# A minibinder against a Rho termination factor N-terminal domain-containing protein

A glutamine marks this site on the target, a Rho termination factor N-terminal domain-containing protein. It forms hydrogen bonds with the binder's backbone from a helix where small alanines lie among charged and polar residues.

Target sequence: MSKDLSDSRNRKRLKKSSFALPEQEKYPIPDIEHARNALARVAQHGSEAEKQKVRAAVEKKYPSLKKDD

Starting binder, 84 residues: SKKRIRELKAGITALKNFRKGVKEGRPRAALARLNDFIVKNPNAIPVSEDQNDRLYPGSRSNPAEVMEIANKLLAKVEAMLAAQ

Predicted starting complex, target first:
């Protein structure tokens, strides 16, 4: 059920688990394209704590986006 | 500063590349590359939440709407560069 998230009705129908920050319902990551978008947005606007949490959630759900250290 | 100027010039290049990908009919790939650039250069291109909502993956924005947003971002970064 991948939907255009610019439509506010589709965004409101997402489960909390589809967000990188579920409690705040911030940074939807229902697919890998949204996950790339979330990483970009948190890099620009997020606190250091938000950056760490969003990166962790994205890497858990989409292992191909992990950075190898 | 020289570093800030380089950041803004890189943002201009990234936005021009984004527009090219959209014009060539590959808006999803172009957006992915732009987002990867922004992860590495978070201060180069200030994207508002409204602009993000209209550009994000799966948006139903048509190519003209996407190009309008890209042009507004480019103009903004160019103005920021000029103010250095």
């Amino acid at each position: 059920m991948s939907k255009d998230l610019s439509d506010s009705r589709n965004r409101k129908r997402l489960k909390k688990s589809s967000f990188a920050l579920p409690e705040q319902e911030k940074y939807p990551i229902p697919d890998i394209e949204h996950a790339r978008n979330a990483l970009a947005r948190v890099a620009q606007h997020g606190s250091e704590a938000e950056k760490q949490k969003v990166r962790a959630a994205v890497e858990k759900k989409y292992p191909s986006l992990k950075k190898d250290d | 500063s020289k570093k800030r100027i380089r950041e803004l010039k890189a943002g201009i290049t990234a936005l021009k590349n984004f527009r090219k990908g959209v014009k060539e009919g590959r808006p999803r790939a172009a957006l992915a590359r732009l987002n990867d650039f922004i992860v590495k250069n978070p201060n180069a291109i200030p994207v508002s939440e409204d602009q993000n909502d209209r550009l994000y993956p799966g948006s139903r924005s048509n190519p003209a709407e996407v190009m309008e947003i890209a042009n507004k971002l480019l103009a903004k970064v160019e103005a920021m560069l000029a103010a250095q």

Structures and outcomes alike are in silico predictions, reflecting how a model rates the interface rather than any measurement.

The binder's second helix lies against the target helix bearing that glutamine, Gln44, while its third helix and nearby loops reach target Arg41, His45 and the N-terminal loop. Each mutant is compared with the parent, meaning the best design so far.

## The loop at Gln44 and the helix before it

Pro42Ser changes the binder loop just after helix 2, where proline rests against target Ala43 and Gln44 and hydrogen-bonds to Gln44 through its backbone. The predicted effect is strongly negative. No reliable bound arrangement emerges, probably because serine supplies neither the nonpolar ring nor the rigidity that positions this loop.

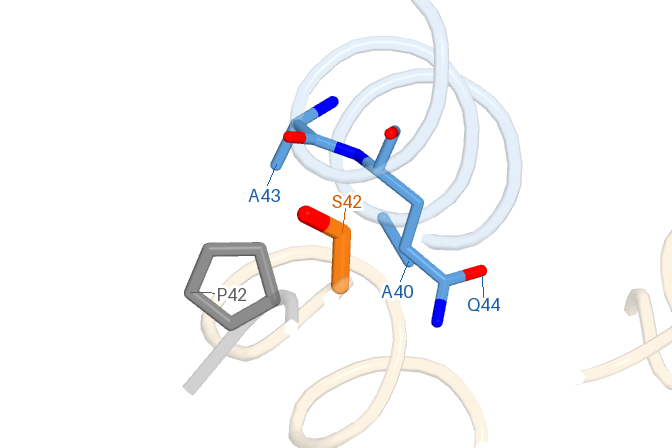
Pro42Ser overlaid on the parent's pose, with the old side chain gray, the new one orange, and target Ala40, Ala43 and Gln44 blue. In every panel, a dashed line is a polar contact in that particular model; the description keeps to bonds found in a majority of the models.

In binder helix 2, Asn35Ile replaces an asparagine lying against target Arg36 and Ala40. Predicted binding is essentially unchanged, and the parent stays. Isoleucine keeps those partners, but the binder shifts: its Glu49 gains a salt bridge to target Arg41 and its Val47 backbone bonds to Gln44, while its Pro57 leaves Glu33 and Asn37. The gains and losses may cancel.

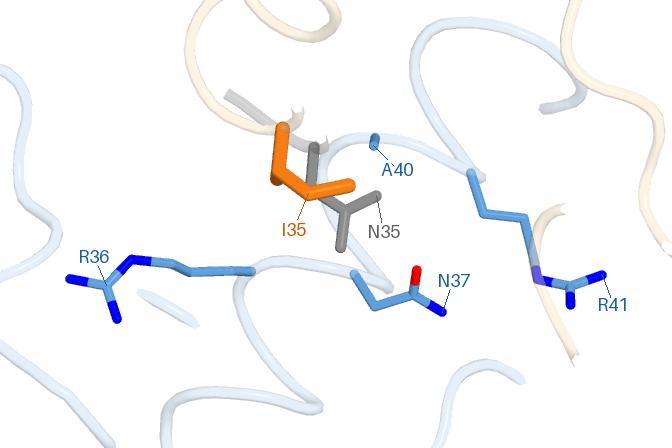
Asn35Ile beside target Arg36, Asn37, Ala40 and Arg41.

## Facing the target's N-terminal loop

Ser59Ala removes the hydroxyl from a binder loop residue that only grazes target Asp4. The mutant comes out level in the prediction. Alanine has no lasting partner, suggesting that the hydroxyl contributes little. Nearby, binder Arg60 gains a salt bridge to target Glu33, and binder Pro57 loses its packing.

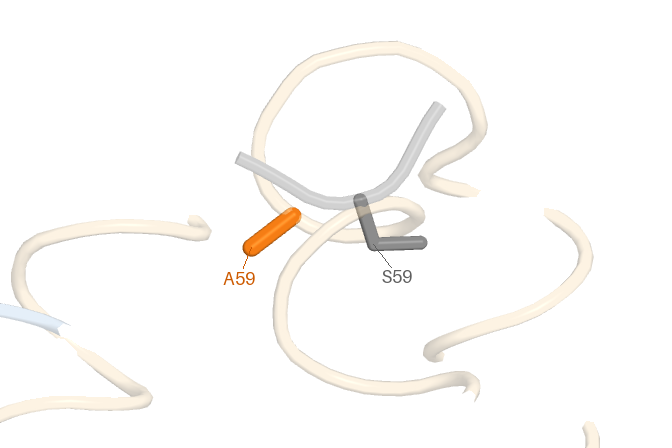
Ser59Ala with the parent overlaid on the new pose and no target residue close enough to draw.

Binder Tyr56 nestles against target Leu5, His34 and Asn37, and Tyr56Gln exchanges its ring for an amide. Predicted affinity is far lower. The model cannot place the mutant with confidence; a slim, flexible glutamine likely lacks the broad surface needed to span the target's loop and helix.

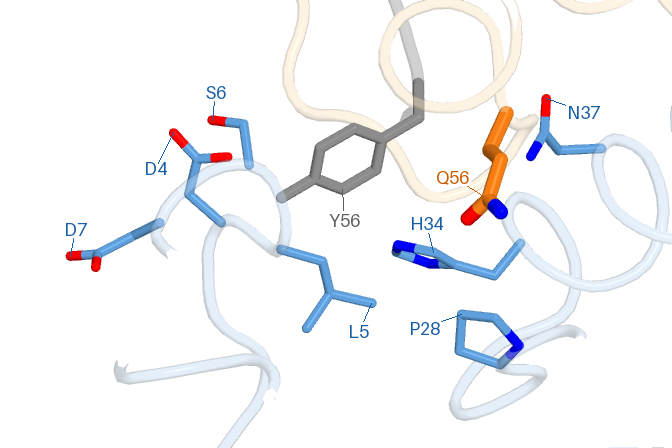
Tyr56Gln overlaid on the parent's pose, among target residues including Leu5, His34 and Asn37.

Arg60Pro alters a binder loop residue whose backbone hydrogen-bonds to target Asp4. The predicted effect is neutral. Proline makes no persistent contact and the binder shifts, its Val47 settling against target Gln44 as its Pro42 loses the hydrogen bond there. The link to Asp4 appears dispensable.

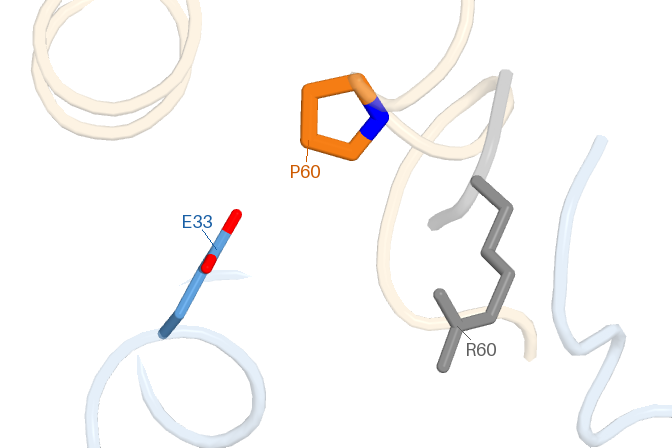
Arg60Pro near target Glu33, with the parent overlaid on the new pose.

In binder helix 3, Asp53Pro replaces an aspartate that just brushes target Ser6. Predicted affinity stays about the same. Proline has no steady hold on the target, and the parent apparently depends little on the acid here.

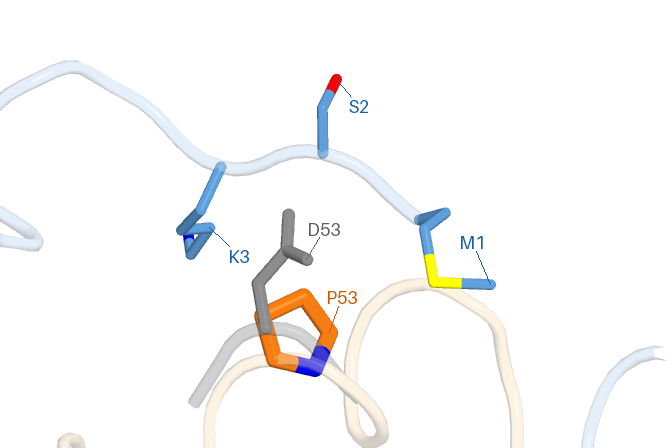
Asp53Pro with target Met1, Ser2 and Lys3.

## Helix against helix

The parent is still the starting design, in which Arg28 of helix 2 forms a salt bridge with target Glu33. Arg28Tyr is predicted to impair binding severely. The complex has no dependable geometry, plausibly because the charge pair is lost and a bulky ring must be accommodated in its place.

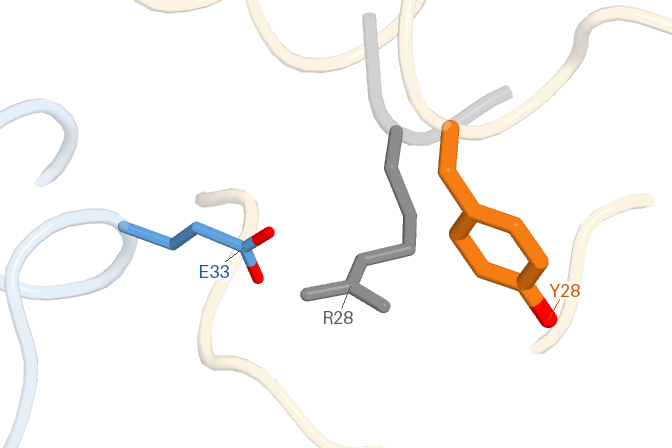
Arg28Tyr overlaid on the parent's pose, opposite target Glu33.

Further along that helix, Ile38Glu puts an acid where isoleucine covers target Ala40 and Gln44. This mutant comes out far behind in the prediction. Its placement is uncertain, and a likely cause is the cost of stripping water from a carboxylate to set it against an alanine methyl group.

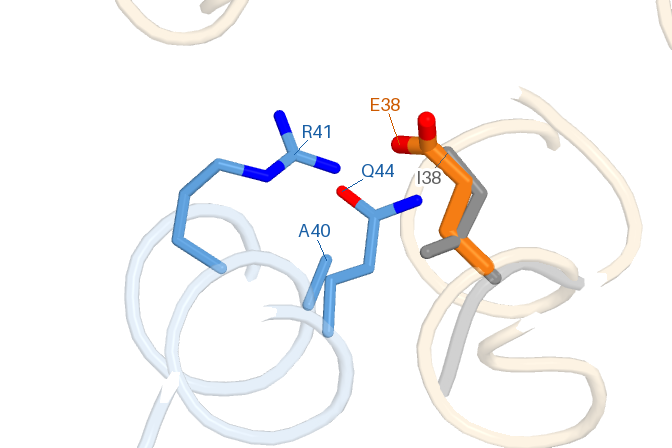
Ile38Glu overlaid on the parent's pose, with target Ala40, Arg41 and Gln44.

Ile38Phe offers an aromatic ring to the same patch of target Ala40 and Gln44. Predicted binding is sharply reduced. Again no convincing complex forms. Nonpolar character alone seems insufficient, and the ring may be too large for the space between the helices.

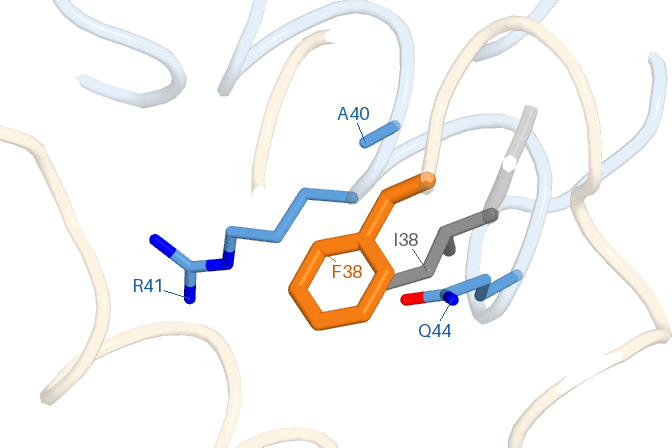
Ile38Phe beside target Ala40, Arg41 and Gln44.

## Charged positions around the site

Arg60Val places a short, branched side chain at the binder position whose backbone bonds to target Asp4. The prediction shows no appreciable change. Valine finds no stable partner; the backbones of binder Pro42 and Ile45 release target Gln44, while that of binder Asn52 bonds to Arg41. As with proline, the arginine seems replaceable.

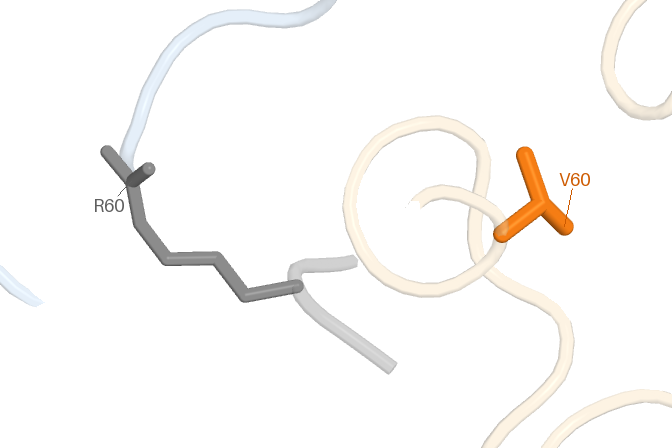
Arg60Val with the parent overlaid on the new pose and no target residue within drawing range.

Asp53Arg reverses the charge of the binder residue that skims target Ser6. The predicted effect is negative and large, with no trustworthy docking. Since proline is tolerated, losing the acid is an unlikely explanation. More probably, a long cation is unwelcome near target Arg11 and Arg41.

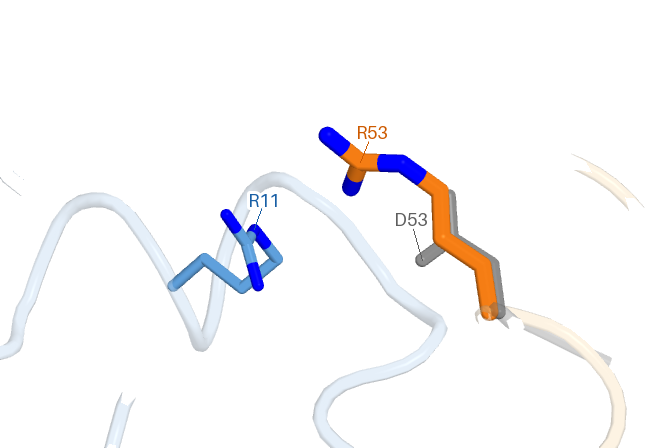
Asp53Arg with target Arg11.

Arg28Pro substitutes proline for the binder arginine paired with target Glu33. Predicted affinity is lower, though the drop is smaller than with tyrosine. The salt bridge disappears, the binder moves, and its Pro57 comes away from target Glu33 and Asn37. Both substitutions point to a useful charge pair, but the contacts do not explain why proline costs less.

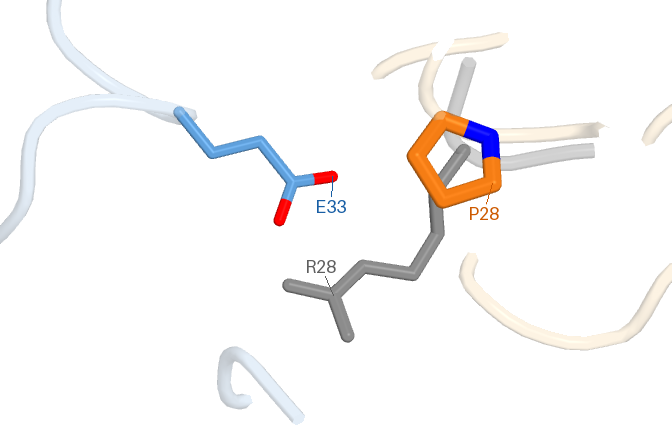
Arg28Pro opposite target Glu33.

Lys40Glu reverses a charge in binder helix 2, where lysine has no regular contact with the target. The mutant comes out ahead in the prediction and becomes the parent. Glutamate forms a salt bridge with target Lys67, so the gain likely comes from putting an attractive charge where a repulsive one stood.

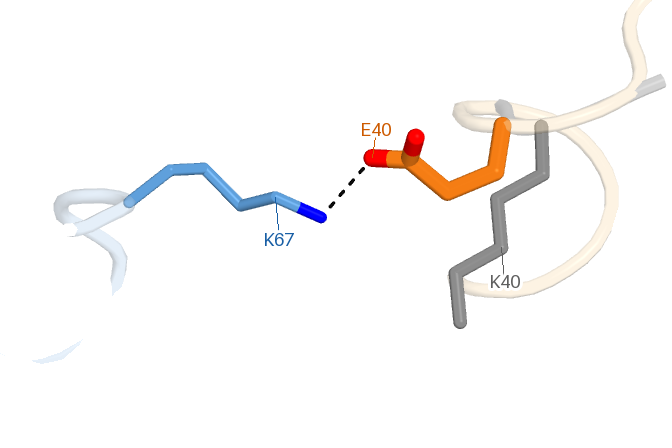
Lys40Glu with target Lys67.

Asp36Pro, one turn earlier in the helix, replaces the binder aspartate that pairs with target Arg36. Predicted binding is greatly reduced. Proline holds no target residue, and a new hydrogen bond from binder Asn35 to target Asn37 does not compensate. The lost salt bridge and proline's disruption of the helix may both contribute; this mutant cannot separate them.

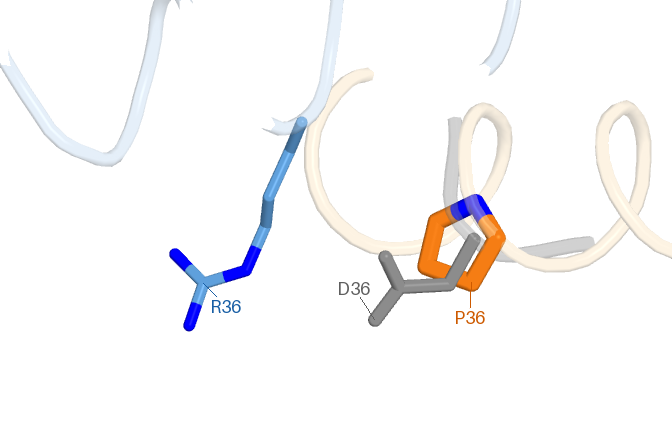
Asp36Pro opposite target Arg36.

In binder helix 4, Glu68Arg changes a residue with no sustained target contact. The mutation is predicted to improve binding and joins Lys40Glu in the parent. Arginine has no steady partner either, so the contacts leave the gain unexplained.

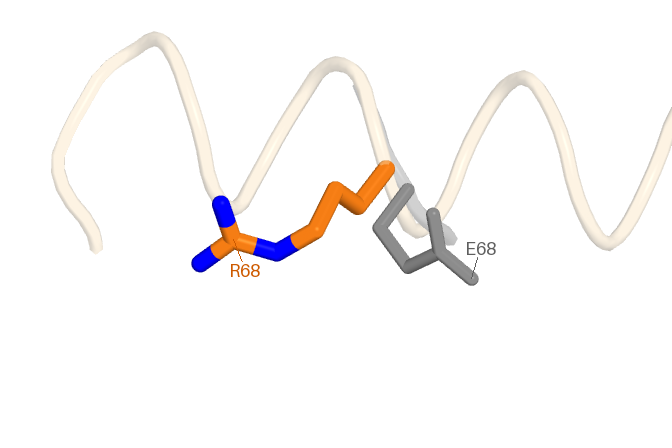
Glu68Arg, with no target residue near enough to be shown.

## Packing along the target helix

Pro57Ile alters the binder loop where, in the current parent, proline lies against target Glu33, His34 and Asn37 and bonds to His34 through its backbone. Predicted affinity is much lower. Isoleucine loses these contacts, and new links from binder Val47, Asn52 and Arg60 to target His45, Asn37 and Glu33, respectively, do not make up for them. The compact ring probably shapes the loop to fit.

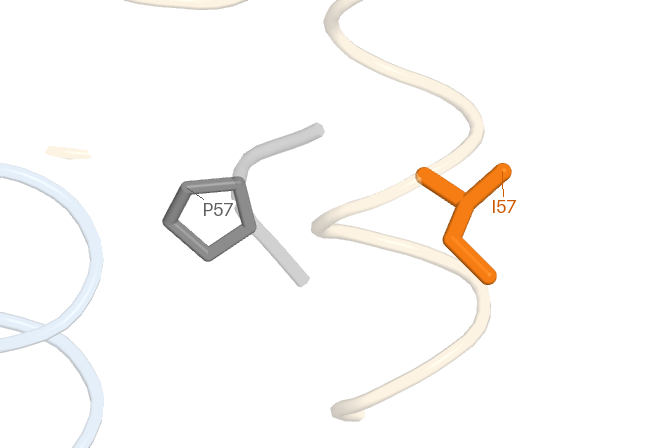
Pro57Ile with the parent overlaid on the new pose and no target residue close enough to appear.

Ile38Leu moves the branch point of the binder side chain covering target Ala40 and Gln44. Predicted binding is about unchanged, and the parent keeps isoleucine. Leucine makes only glancing contact with target Ala40, Ala43 and Gln44. Compared with glutamate and phenylalanine, it suggests that a medium aliphatic group is what fits.

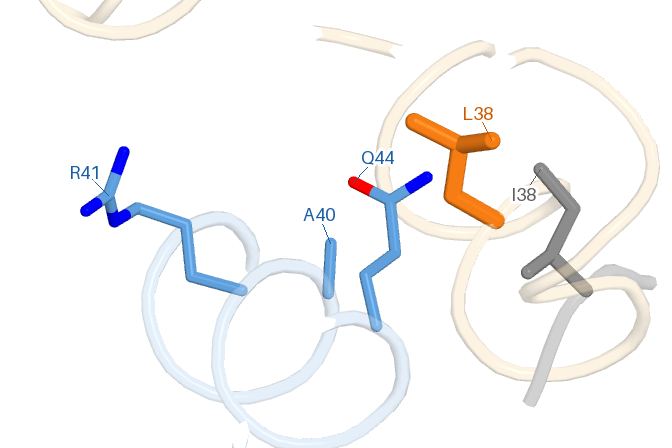
Ile38Leu beside target Ala40, Arg41 and Gln44.

Asn35Leu swaps the binder amide resting on target Arg36 and Ala40 for a hydrocarbon of similar shape. The predicted effect is positive, and the mutation is kept. Leucine retains those partners and adds Asn37. Binder Glu49 now leans on target Arg41 and His45, and the binder's Val47 backbone bonds to His45, although its Pro42 and Asn52 lose packing against Gln44 and Arg41, respectively. Isoleucine is neutral here, so branching may matter as well as hydrophobicity, though the two mutants have different parents.

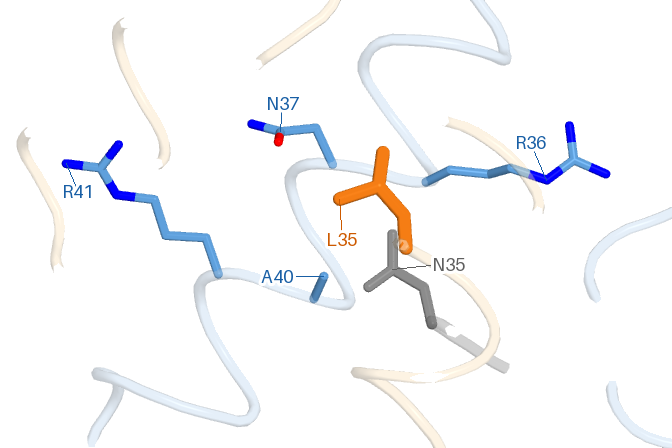
Asn35Leu among target Arg36, Asn37, Ala40 and Arg41.

## The whole interface

The best design is Asn35Leu/Lys40Glu/Glu68Arg. It comes out far ahead of the start in the prediction, with a confidently modelled interface.

Final sequence: SKKRIRELKAGITALKNFRKGVKEGRPRAALARLLDFIVENPNAIPVSEDQNDRLYPGSRSNPAEVMRIANKLLAKVEAMLAAQ

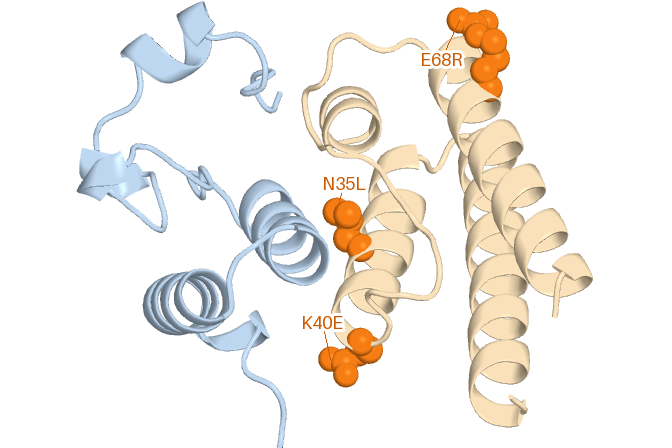
The final complex, with the target pale blue, the binder pale orange and side chains that differ from the start as orange spheres.

The predictions favor a binder helix that lays modest aliphatic side chains around target Ala40: leucine at binder position 35 and isoleucine or leucine at 38, alongside the untested Val39. They also favor rings in the loops, with binder Pro42 at target Ala43 and Gln44, binder Tyr56 between target Leu5 and His34, and binder Pro57 against target Glu33 and Asn37.

Around this core, the preference is for complementary charge. Binder Arg28 pairs with target Glu33, binder Asp36 with target Arg36, and binder Glu40 with target Lys67. Binder Glu49 and Asp53 also pair with target Arg41 in the final model, although Asp53 is replaceable by proline in the starting design. Arginine is favored over glutamate at binder position 68 for no evident reason, while 59 and 60 tolerate the substitutions tried.

The binder changes to avoid, according to the predictions, are an acid or a large aromatic at 38, arginine at 53, loss of the salt bridges at 28 and 36, and replacement of the rings at 42, 56 and 57.